# A nanobody against a DinB-like protein

## The starting interface

Our target is a DinB-like domain-containing protein from Chloroflexota: MSRQEIVDTLRALPGEIEALVRDLDEEALRRRPAPDQWSIKEVCAHLRDSLEIDGERIRRMLEEDEPSISSYDQEALAREGNYQSVSMPLVLTALRAFSGGNAYVLEGLSEEQWQRGGRHEERGPISVGGYAEQQAEHVRAHLEQIRGLRPAPGR

Our starting design is this nanobody: EVQLVESGGGLVQPGGSLRLSCTTSTSLSGFYLLGWYRQAPGKQRELVASISRRFFTYYADSMKGRFTISRDNARNTVFLEMNNLTTEDTAVYYCNAISASGGRGEEEYWGQGTQVTVSS

Backbone model:
């Protein structure tokens, strides 16, 4: 994935989420397909939190020399964050800040900065550019997940 | 009850600087996103800058390089440093905070605003 494709993915995300959710009521937003699967609301709140963490990690790779990047527990974040209780307008506000902010930072990086590295606890060595690509892939995967969670037409 | 109180507004000449403050009645750590918005006469309220609990900052394109958002958790205060001001920065500036409320969902809070006027 090119830098521009990554930036475009992150920049488009808040608008794509808004389009997918603006006609949904609370029942549709909160519906879990199974007890152990996330609703649209929970996926959106997860994206919000993951994009903030991604921005913090990219900042560290730009400012520190080969920082150690720890894994995080997304189920613990979901429990602590009360994801079924989030306000979709406020989640969208945060997504614009975090995804838009990440896109802005990445677009402005030099080639040297793009190649700056870190060490992911589970994935090993990774560059800013490699991390950014994984971020965009993660966003695209969750967009598809949300599309699959929407109610069928006529329901 | 959560309260946000802005201060630091006033009259300033073009090219000048101001520092806005927003003091909250509760710990800043309870808000996952804090920010500054502004509303000029006849315009919609627009984002200026935001800062997360993890110190992630975001700026609207027109404010980049001129404005800096920061937070002092010990004083429950969010700041906006505004430099190189122009007449187009004249607006009421509002502090905003977003927190999670237990089983009732997220809550959004606004201050009453502080006027910034950039004029010769």
């Amino acid at each position: 994935m090119s830098r521009q494709e990554i930036v475009d993915t992150l920049r488009a995300l808040p608008g794509e989420i808004e389009a997918l959710v603006r006609d949904l009521d609370e029942e549709a937003l909160r519906r879990r397909p199974a007890p152990d699967q996330w609703s649209i609301k929970e996926v959106c709140a997860h994206l919000r939190d993951s994009l903030e963490i991604d921005g913090e990690r990219i900042r560290r790779m730009l400012e520190e020399d080969e920082p150690s990047i720890s894994s995080y527990d997304q189920e613990a974040l979901a429990r602590e964050g009360n994801y079924q209780s989030v306000s979709m307008p406020l989640v969208l506000t945060a997504l614009r800040a975090f995804s838009g902010g990440n896109a802005y930072v990445l677009e402005g990086l030099s080639e040297e900065q793009w190649q700056r590295g870190g060490r992911h606890e589970e994935r090993g060595p990774i560059s800013v550019g490699g991390y950014a690509e994984q971020q965009a892939e993660h966003v695209r995967a969750h967009l598809e997940q949300i599309r699959g969670l929407r109610p069928a037409p006529g329901r | 009850e959560v309260q946000l109180v802005e201060s630091g507004g006033g009259l300033v000449q073009p090219g000048g600087s101001l520092r806005l403050s927003c003091t909250t009645s509760t710990s800043l750590s309870g808000f996952y996103l804090l920010g500054w918005y502004r509303q000029a006469p006849g315009k919609q309220r627009e984002l200026v800058a935001s800062i997360s609990r993890r110190f992630f900052t975001y700026y609207a394109d027109s404010m980049k390089g001129r404005f800096t958002i920061s937070r002092d958790n010990a004083r429950n205060t969010v700041f906006l440093e505004m430099n190189n001001l122009t007449t187009e920065d004249t607006a009421v500036y509002y502090c905003n905070a977003i927190s999670a409320s237990g089983g009732r969902g997220e809550e959004e809070y606004w201050g009453q605003g502080t006027q910034v006027t950039v004029s010769s």

Numbering runs sequentially along each chain, without an antibody scheme. Nothing here is measured in a lab: structures and outcomes alike are computed predictions.

The nanobody sits on a largely helical surface. From CDR1, Tyr32 hydrogen-bonds to target Arg48, and Leu33 rests on target Ala94 and Phe98. From CDR2, Ser52, Arg54 and Phe56 gather around target Glu52, while Tyr58 lies across target Ala97, Gly100 and Gly101. From CDR3, Glu106 forms a salt bridge with target Arg48, and Ile98 and Glu108 lean on target Leu90. Framework Lys64 touches target Tyr104.

Every mutation is in the nanobody, and we compare each mutant with the best design so far, which I'll call the template.

## The CDR3 tip and the CDR2 patch

We begin with p.Gly102Thr, which is predicted to enhance affinity. Glycine and threonine both merely graze target Asn82, but the neighbouring binder Ser101 gains a backbone hydrogen bond to it. Threonine, being less flexible, may steady the loop. Over in CDR2, Arg54 picks up target Glu56 and Phe56 lets go of target Glu52. This mutant becomes the template.

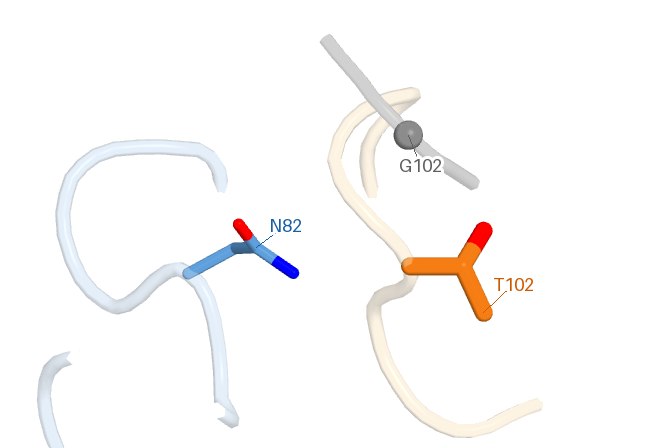
Here is p.Gly102Thr beside target Asn82, with the old side chain gray, the new one orange and target residues blue. The close-ups each come from a single predicted structure, whose polar contacts are dashed; only those that persist from model to model count as bonds in the text.

Next, p.Arg54Leu with p.Ser101Pro seems, in the prediction, to bind far less strongly than the template. Leucine gives up arginine's salt bridge to target Glu56, its backbone bond to target Glu52 and its contact with target Ile53. Proline loses the bond to target Asn82. Meanwhile binder Ser52 leaves target Glu52, which pairs with binder Arg53 instead. We keep the template.

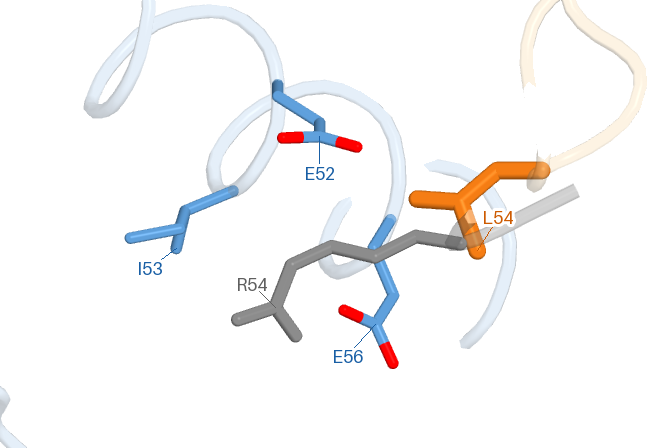
We see p.Arg54Leu with target Glu52, Ile53 and Glu56.

Now take p.Arg54Leu, p.Phe56Val and p.Ser101Pro together: predicted binding is, tentatively, much improved. This time Leu54 keeps the backbone bond to target Glu52 and lies against Ile53 and Glu56 as well. Val56 covers target Glu52, Gly55 and Phe98, giving up the phenylalanine's reach to target Gly101 and Asn102. Pro101 meets target Gly81, and Thr102 takes over the bond to target Asn82.

Only the valine separates this mutant from the previous one, so it makes the difference in this background. Perhaps the smaller side chain lets CDR2 settle against the helices. All three mutations enter the template.

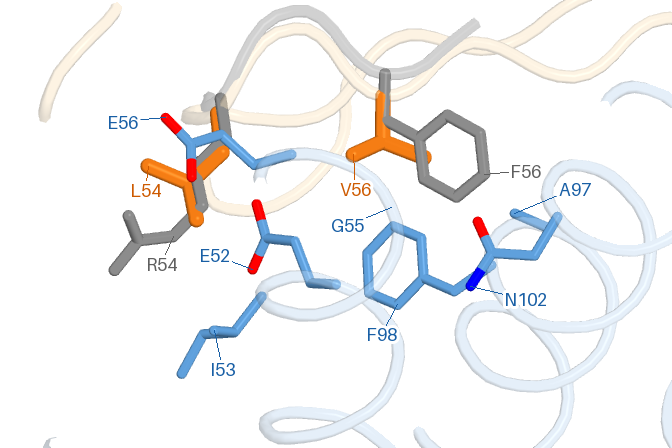
This view shows p.Phe56Val and p.Arg54Leu among target Glu52, Ile53, Gly55, Glu56 and Phe98.

With p.Leu54Ile and p.Ile98Leu, the modelled binder is likely much looser than the template. In CDR3, Leu98 still touches target Leu90. Ile54, however, shifts toward target Gly55 and loses its bond to target Glu52, as does binder Ser52. Branching close to the backbone may fit poorly here, though we cannot separate the two swaps.

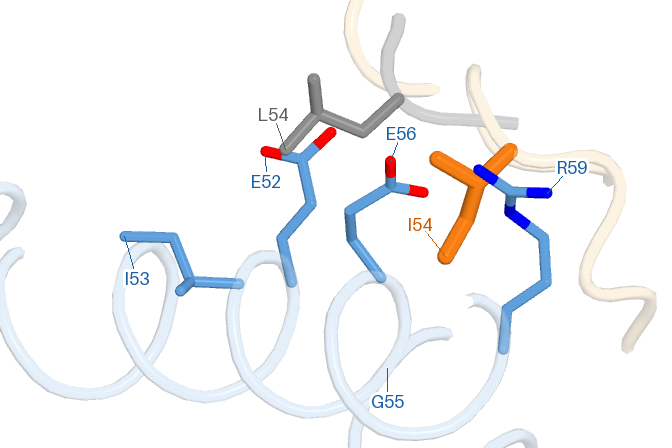
Here p.Leu54Ile appears with target Glu52, Ile53, Gly55 and Glu56.

## Around target Arg48 and Glu52

The complex carrying p.Tyr58Asp, p.Pro101Val and p.Glu106Val is predicted to be far less tight. It has no reliable pose, so we can only reason from the template. Aspartate would replace a ring lying on target Ala97 and Gly100, Val101 would alter the contact with target Gly81, and Val106 cannot form a salt bridge with target Arg48.

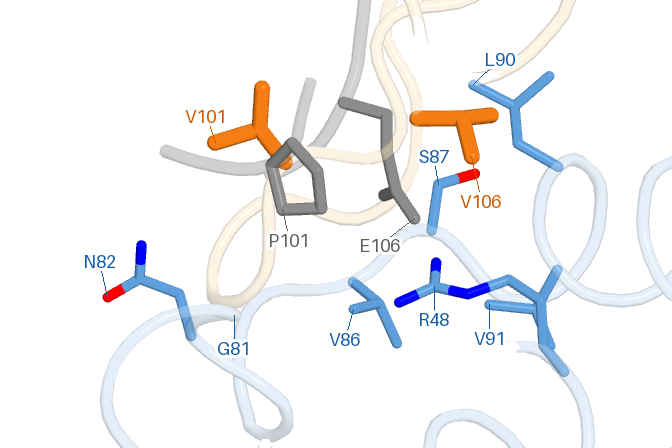
Laid onto the template's pose, p.Glu106Val and p.Pro101Val appear near target Arg48, Gly81, Asn82 and Val86.

The combination of p.Leu54Ser, p.Val56Leu and p.Thr102Ile is classed as roughly neutral for predicted affinity. Ser54 only brushes target Glu56 and Arg59, Leu56 moves onto target Phe98 and Gly101, and Ile102 loses the bond to target Asn82. Binder Ser52 loses its hydrogen bond too, while Arg53 pairs with target Glu52 and Tyr58 gains target Arg96. The contacts don't explain why so many losses are tolerated. The template stands.

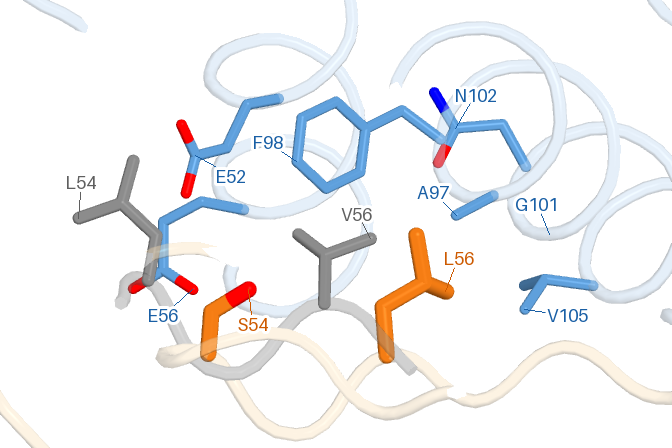
We see p.Val56Leu and p.Leu54Ser with target Glu52, Glu56, Phe98 and Gly101.

The mutant with p.Tyr32Lys, p.Ser52His and p.Glu106Gln seems, by prediction, to bind far more weakly, and it cannot be placed with confidence. Lysine would bring a positive charge to target Arg48 just as glutamine removes the compensating negative one. Histidine might also crowd the spot where serine bonds to target Glu52.

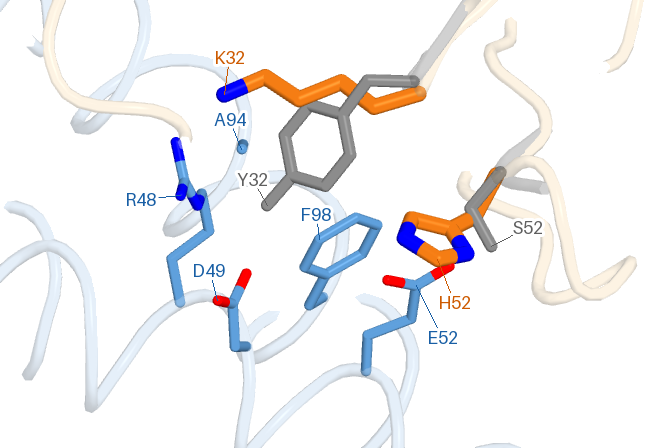
On the template's pose, p.Tyr32Lys and p.Ser52His are drawn with target Arg48, Glu52, Ala94 and Phe98.

After p.Ser50Gly and p.Leu54Gln, computed binding is, tentatively, greatly reduced. In CDR2, Ser50 only skims target Ala97, and glycine makes no lasting contact. The more polar Gln54 keeps just target Glu56, losing Glu52 and Ile53. Again binder Arg53 replaces Ser52 at target Glu52, suggesting a shifted loop.

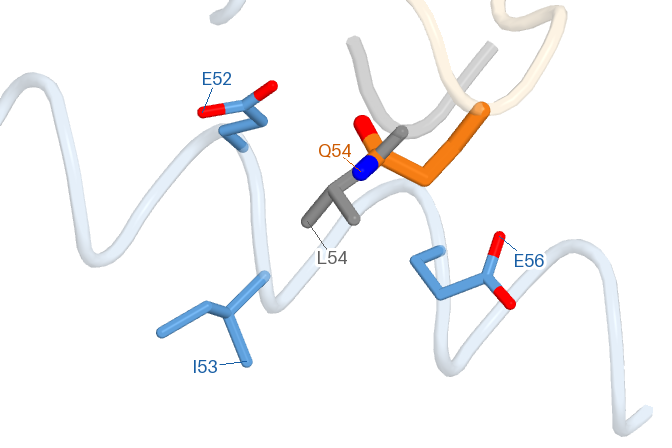
Here is p.Leu54Gln beside target Glu52, Ile53 and Glu56.

## CDR1 and its neighbouring loops

With p.Tyr32Asp, p.Leu33His and p.Gly103Ser, the prediction is a binder likely much looser than the template, with no dependable pose. Aspartate could complement target Arg48, but lacks the ring that also covers target Ala94. Histidine brings polarity to the largely nonpolar patch of target Ala94, Ala97 and Phe98. Serine changes the CDR3 residue whose backbone bonds to target Ser85. Any of these could contribute.

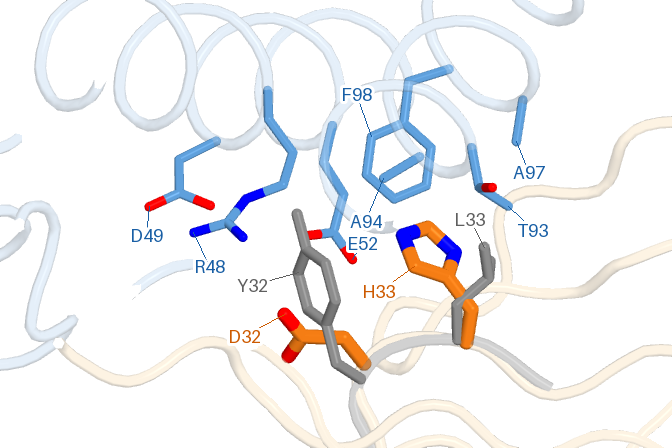
Placed on the template's pose, p.Tyr32Asp and p.Leu33His face target Arg48, Ala94, Ala97 and Phe98.

The complex with p.Tyr32His and p.Leu54Ile is expected to hold far less tightly, and its arrangement is again uncertain. Histidine's shorter ring may miss tyrosine's hydrogen bond to target Arg48. But isoleucine at binder position 54 has already appeared in a much weaker prediction, so we cannot single out the histidine.

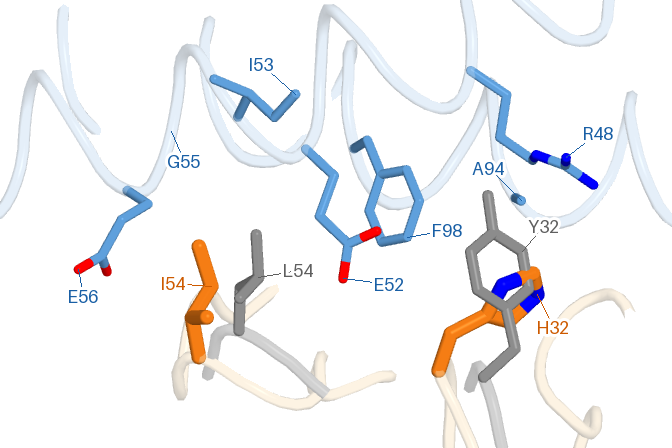
This view shows p.Tyr32His and p.Leu54Ile with target Arg48, Glu52, Ile53 and Ala94.

## CDR3 along the target loop, and the CDR2 contacts

The pair p.Ala100Phe and p.Gly103Arg is classed as enhancing predicted affinity. Binder position 100 has no steady target contact before or after, and Arg103 keeps glycine's backbone bond to target Ser85. The gains are nearby: Pro101 takes over the bond to target Asn82 from Thr102 and rests on target Val86, while Glu106 fits against target Ser87. The effect may come through loop shape, and both mutations join the template.

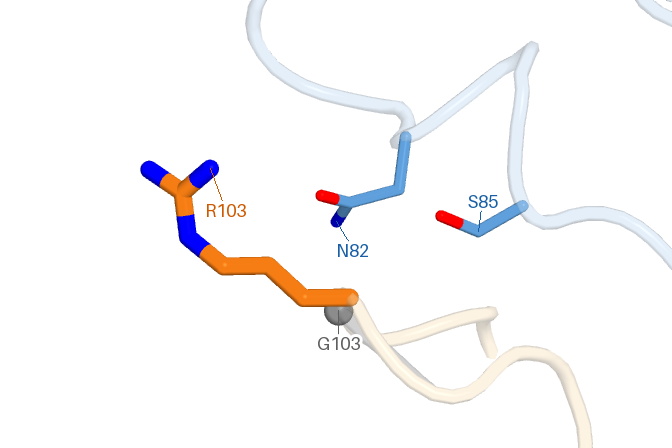
We see p.Gly103Arg beside target Asn82 and Ser85.

On its own, p.Leu54Phe seems to give far weaker predicted binding than the template. The ring still touches target Glu52 and Glu56, but the contact with target Ile53 and the backbone bond are gone. Binder Ser52 loses its hydrogen bond, and Leu33 slides from target Ala94 and Phe98 to Thr93. The ring apparently cannot reproduce leucine's fit, and the disturbance reaches CDR1.

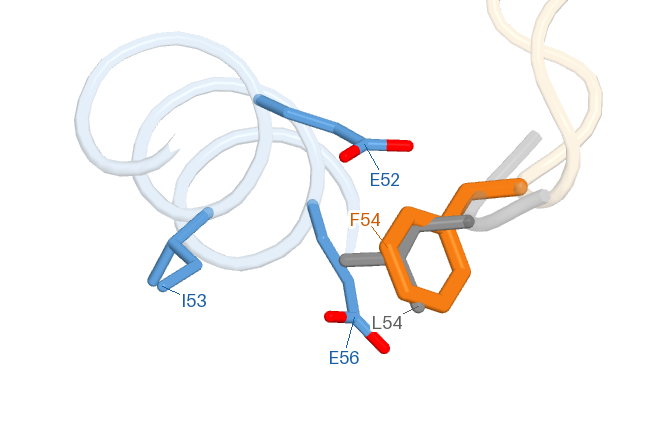
Here p.Leu54Phe is drawn with target Glu52, Ile53 and Glu56.

After p.Tyr58Met and p.Glu106Asn, modelled binding is, tentatively, reduced. Methionine preserves tyrosine's contacts with target Ala97 and Gly100. Asparagine keeps the hydrogen bond to the backbone of target Ser87, but loses the Arg48 salt bridge and the packing on target Val86, Ser87 and Leu90. That makes the shorter, neutral side chain the likelier cause.

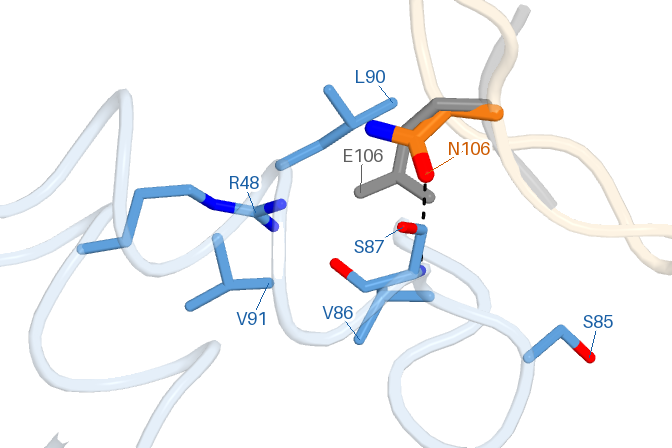
This view shows p.Glu106Asn with target Arg48, Val86, Ser87 and Leu90.

With p.Glu106Tyr alone, the predicted binder is likely much looser. Tyrosine hydrogen-bonds to target Arg48 and touches Val86 and Ser87, but the salt bridge, the bond to the target backbone and the Leu90 contact disappear. Binder Arg103 also loses its bond to target Ser85. A bulky neutral ring appears a poor substitute for a carboxylate here.

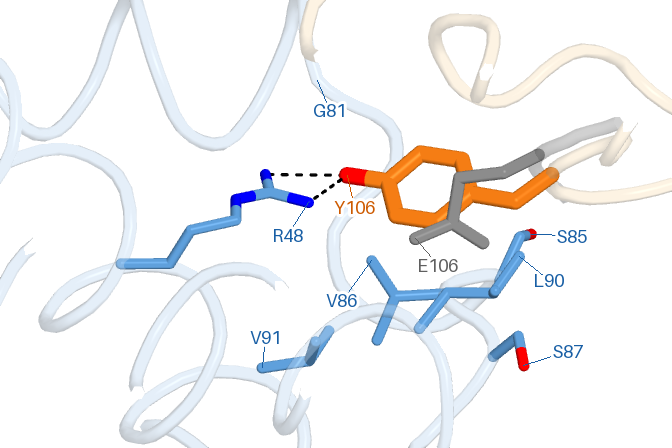
We see p.Glu106Tyr among target Arg48, Ser85, Val86, Ser87 and Leu90.

The complex with p.Leu54Tyr and p.Glu106Asp is predicted to be less tight than the template. Aspartate retains the salt bridge and the bond to target Ser87, though it no longer packs against that serine. Tyr54 trades its backbone bond to target Glu52 for one to Arg59 and leaves target Ile53, while binder Ser52 disengages. This resembles the phenylalanine mutant, so the ring may be the larger problem.

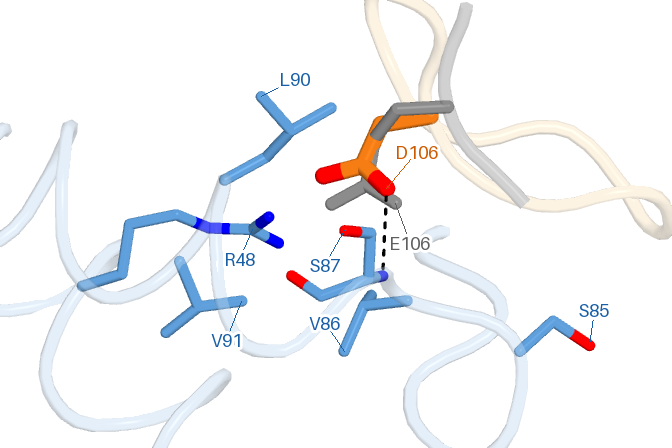
Here is p.Glu106Asp with target Arg48, Val86, Ser87 and Leu90.

The single mutation p.Pro101Tyr is classed as reducing predicted affinity. Tyrosine lies against target Asn82 and Ser85, but loses proline's backbone bond to Asn82 and its contact with target Val86. Binder Arg103 loses its bond to target Ser85, and Glu106 packs less fully. Proline's rigid ring may help keep this stretch aligned.

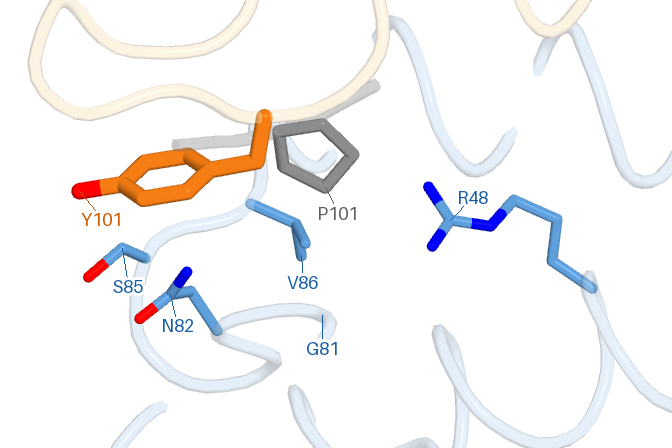
This view shows p.Pro101Tyr beside target Asn82, Ser85 and Val86.

The mutant with p.Ser50Tyr, p.Tyr58Lys and p.Pro101Lys seems to bind far less strongly in the prediction, which yields no trustworthy pose. Tyr50 adds bulk near target Ala97, Lys58 brings charge to a nonpolar contact, and Lys101 replaces the proline with a flexible cation near target Arg48. We cannot apportion the loss.

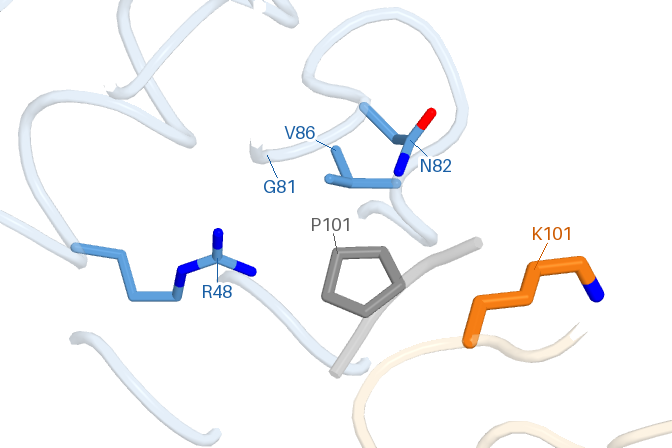
Laid onto the template's pose, p.Pro101Lys appears with target Arg48, Gly81, Asn82 and Val86.

After p.Val56Leu, p.Tyr58Lys and p.Glu106Lys, predicted binding is, tentatively, greatly reduced, and no convincing pose emerges. Leu56 has already appeared in a neutral mutant, so suspicion falls on the lysines. One replaces the ring over target Ala97, and the other could turn attraction to target Arg48 into repulsion.

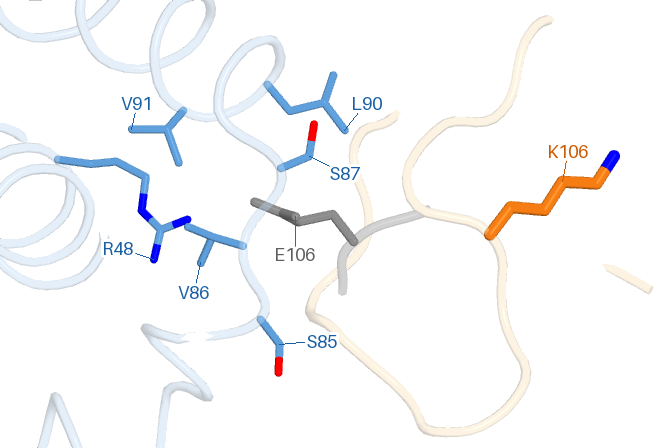
On the template's pose, p.Glu106Lys is drawn with target Arg48, Val86, Ser87 and Leu90.

## What this surface asks of a binder

The best design carries p.Arg54Leu, p.Phe56Val, p.Ala100Phe, p.Ser101Pro, p.Gly102Thr and p.Gly103Arg. It has a confidently modelled interface and is predicted to bind far better than the start.

Its sequence is: EVQLVESGGGLVQPGGSLRLSCTTSTSLSGFYLLGWYRQAPGKQRELVASISRLFVTYYADSMKGRFTISRDNARNTVFLEMNNLTTEDTAVYYCNAISFPTRRGEEEYWGQGTQVTVSS

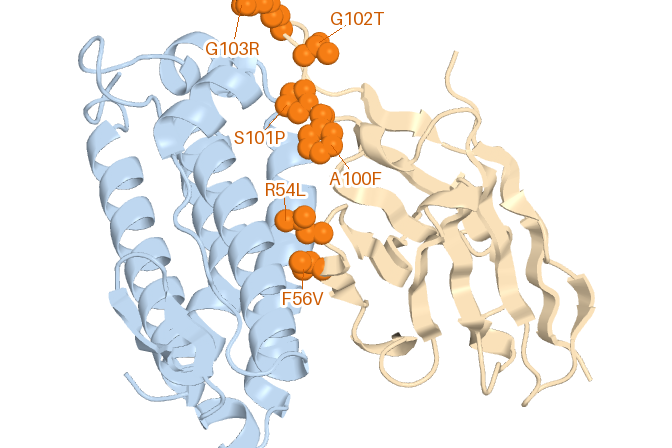
In the whole final complex, the target is pale blue, the binder pale orange, and side chains that differ from the start are orange spheres.

So what do the predictions favor? Around target Glu52, Ile53 and Phe98, they favor a compact CDR2: Ser52 as a hydrogen-bond donor, with Leu54 and Val56 working together. Rings at binder position 54 fare poorly, although serine is tolerated in one combination.

At target Arg48, they favor an acidic partner, with binder Glu106 also bonding to the backbone of target Ser87. Along target Asn82 to Val86, they favor backbone hydrogen bonds from a CDR3 carrying Pro101, Thr102 and Arg103, with Phe100 alongside.

Binder Tyr32, Leu33 and Tyr58 cover the largely nonpolar helix face from target Ala94 to Gly100 and look worth keeping, though none is tested alone. The predictions argue against adding charge on that face, placing tyrosine at binder position 101, or removing the negative charge opposite target Arg48.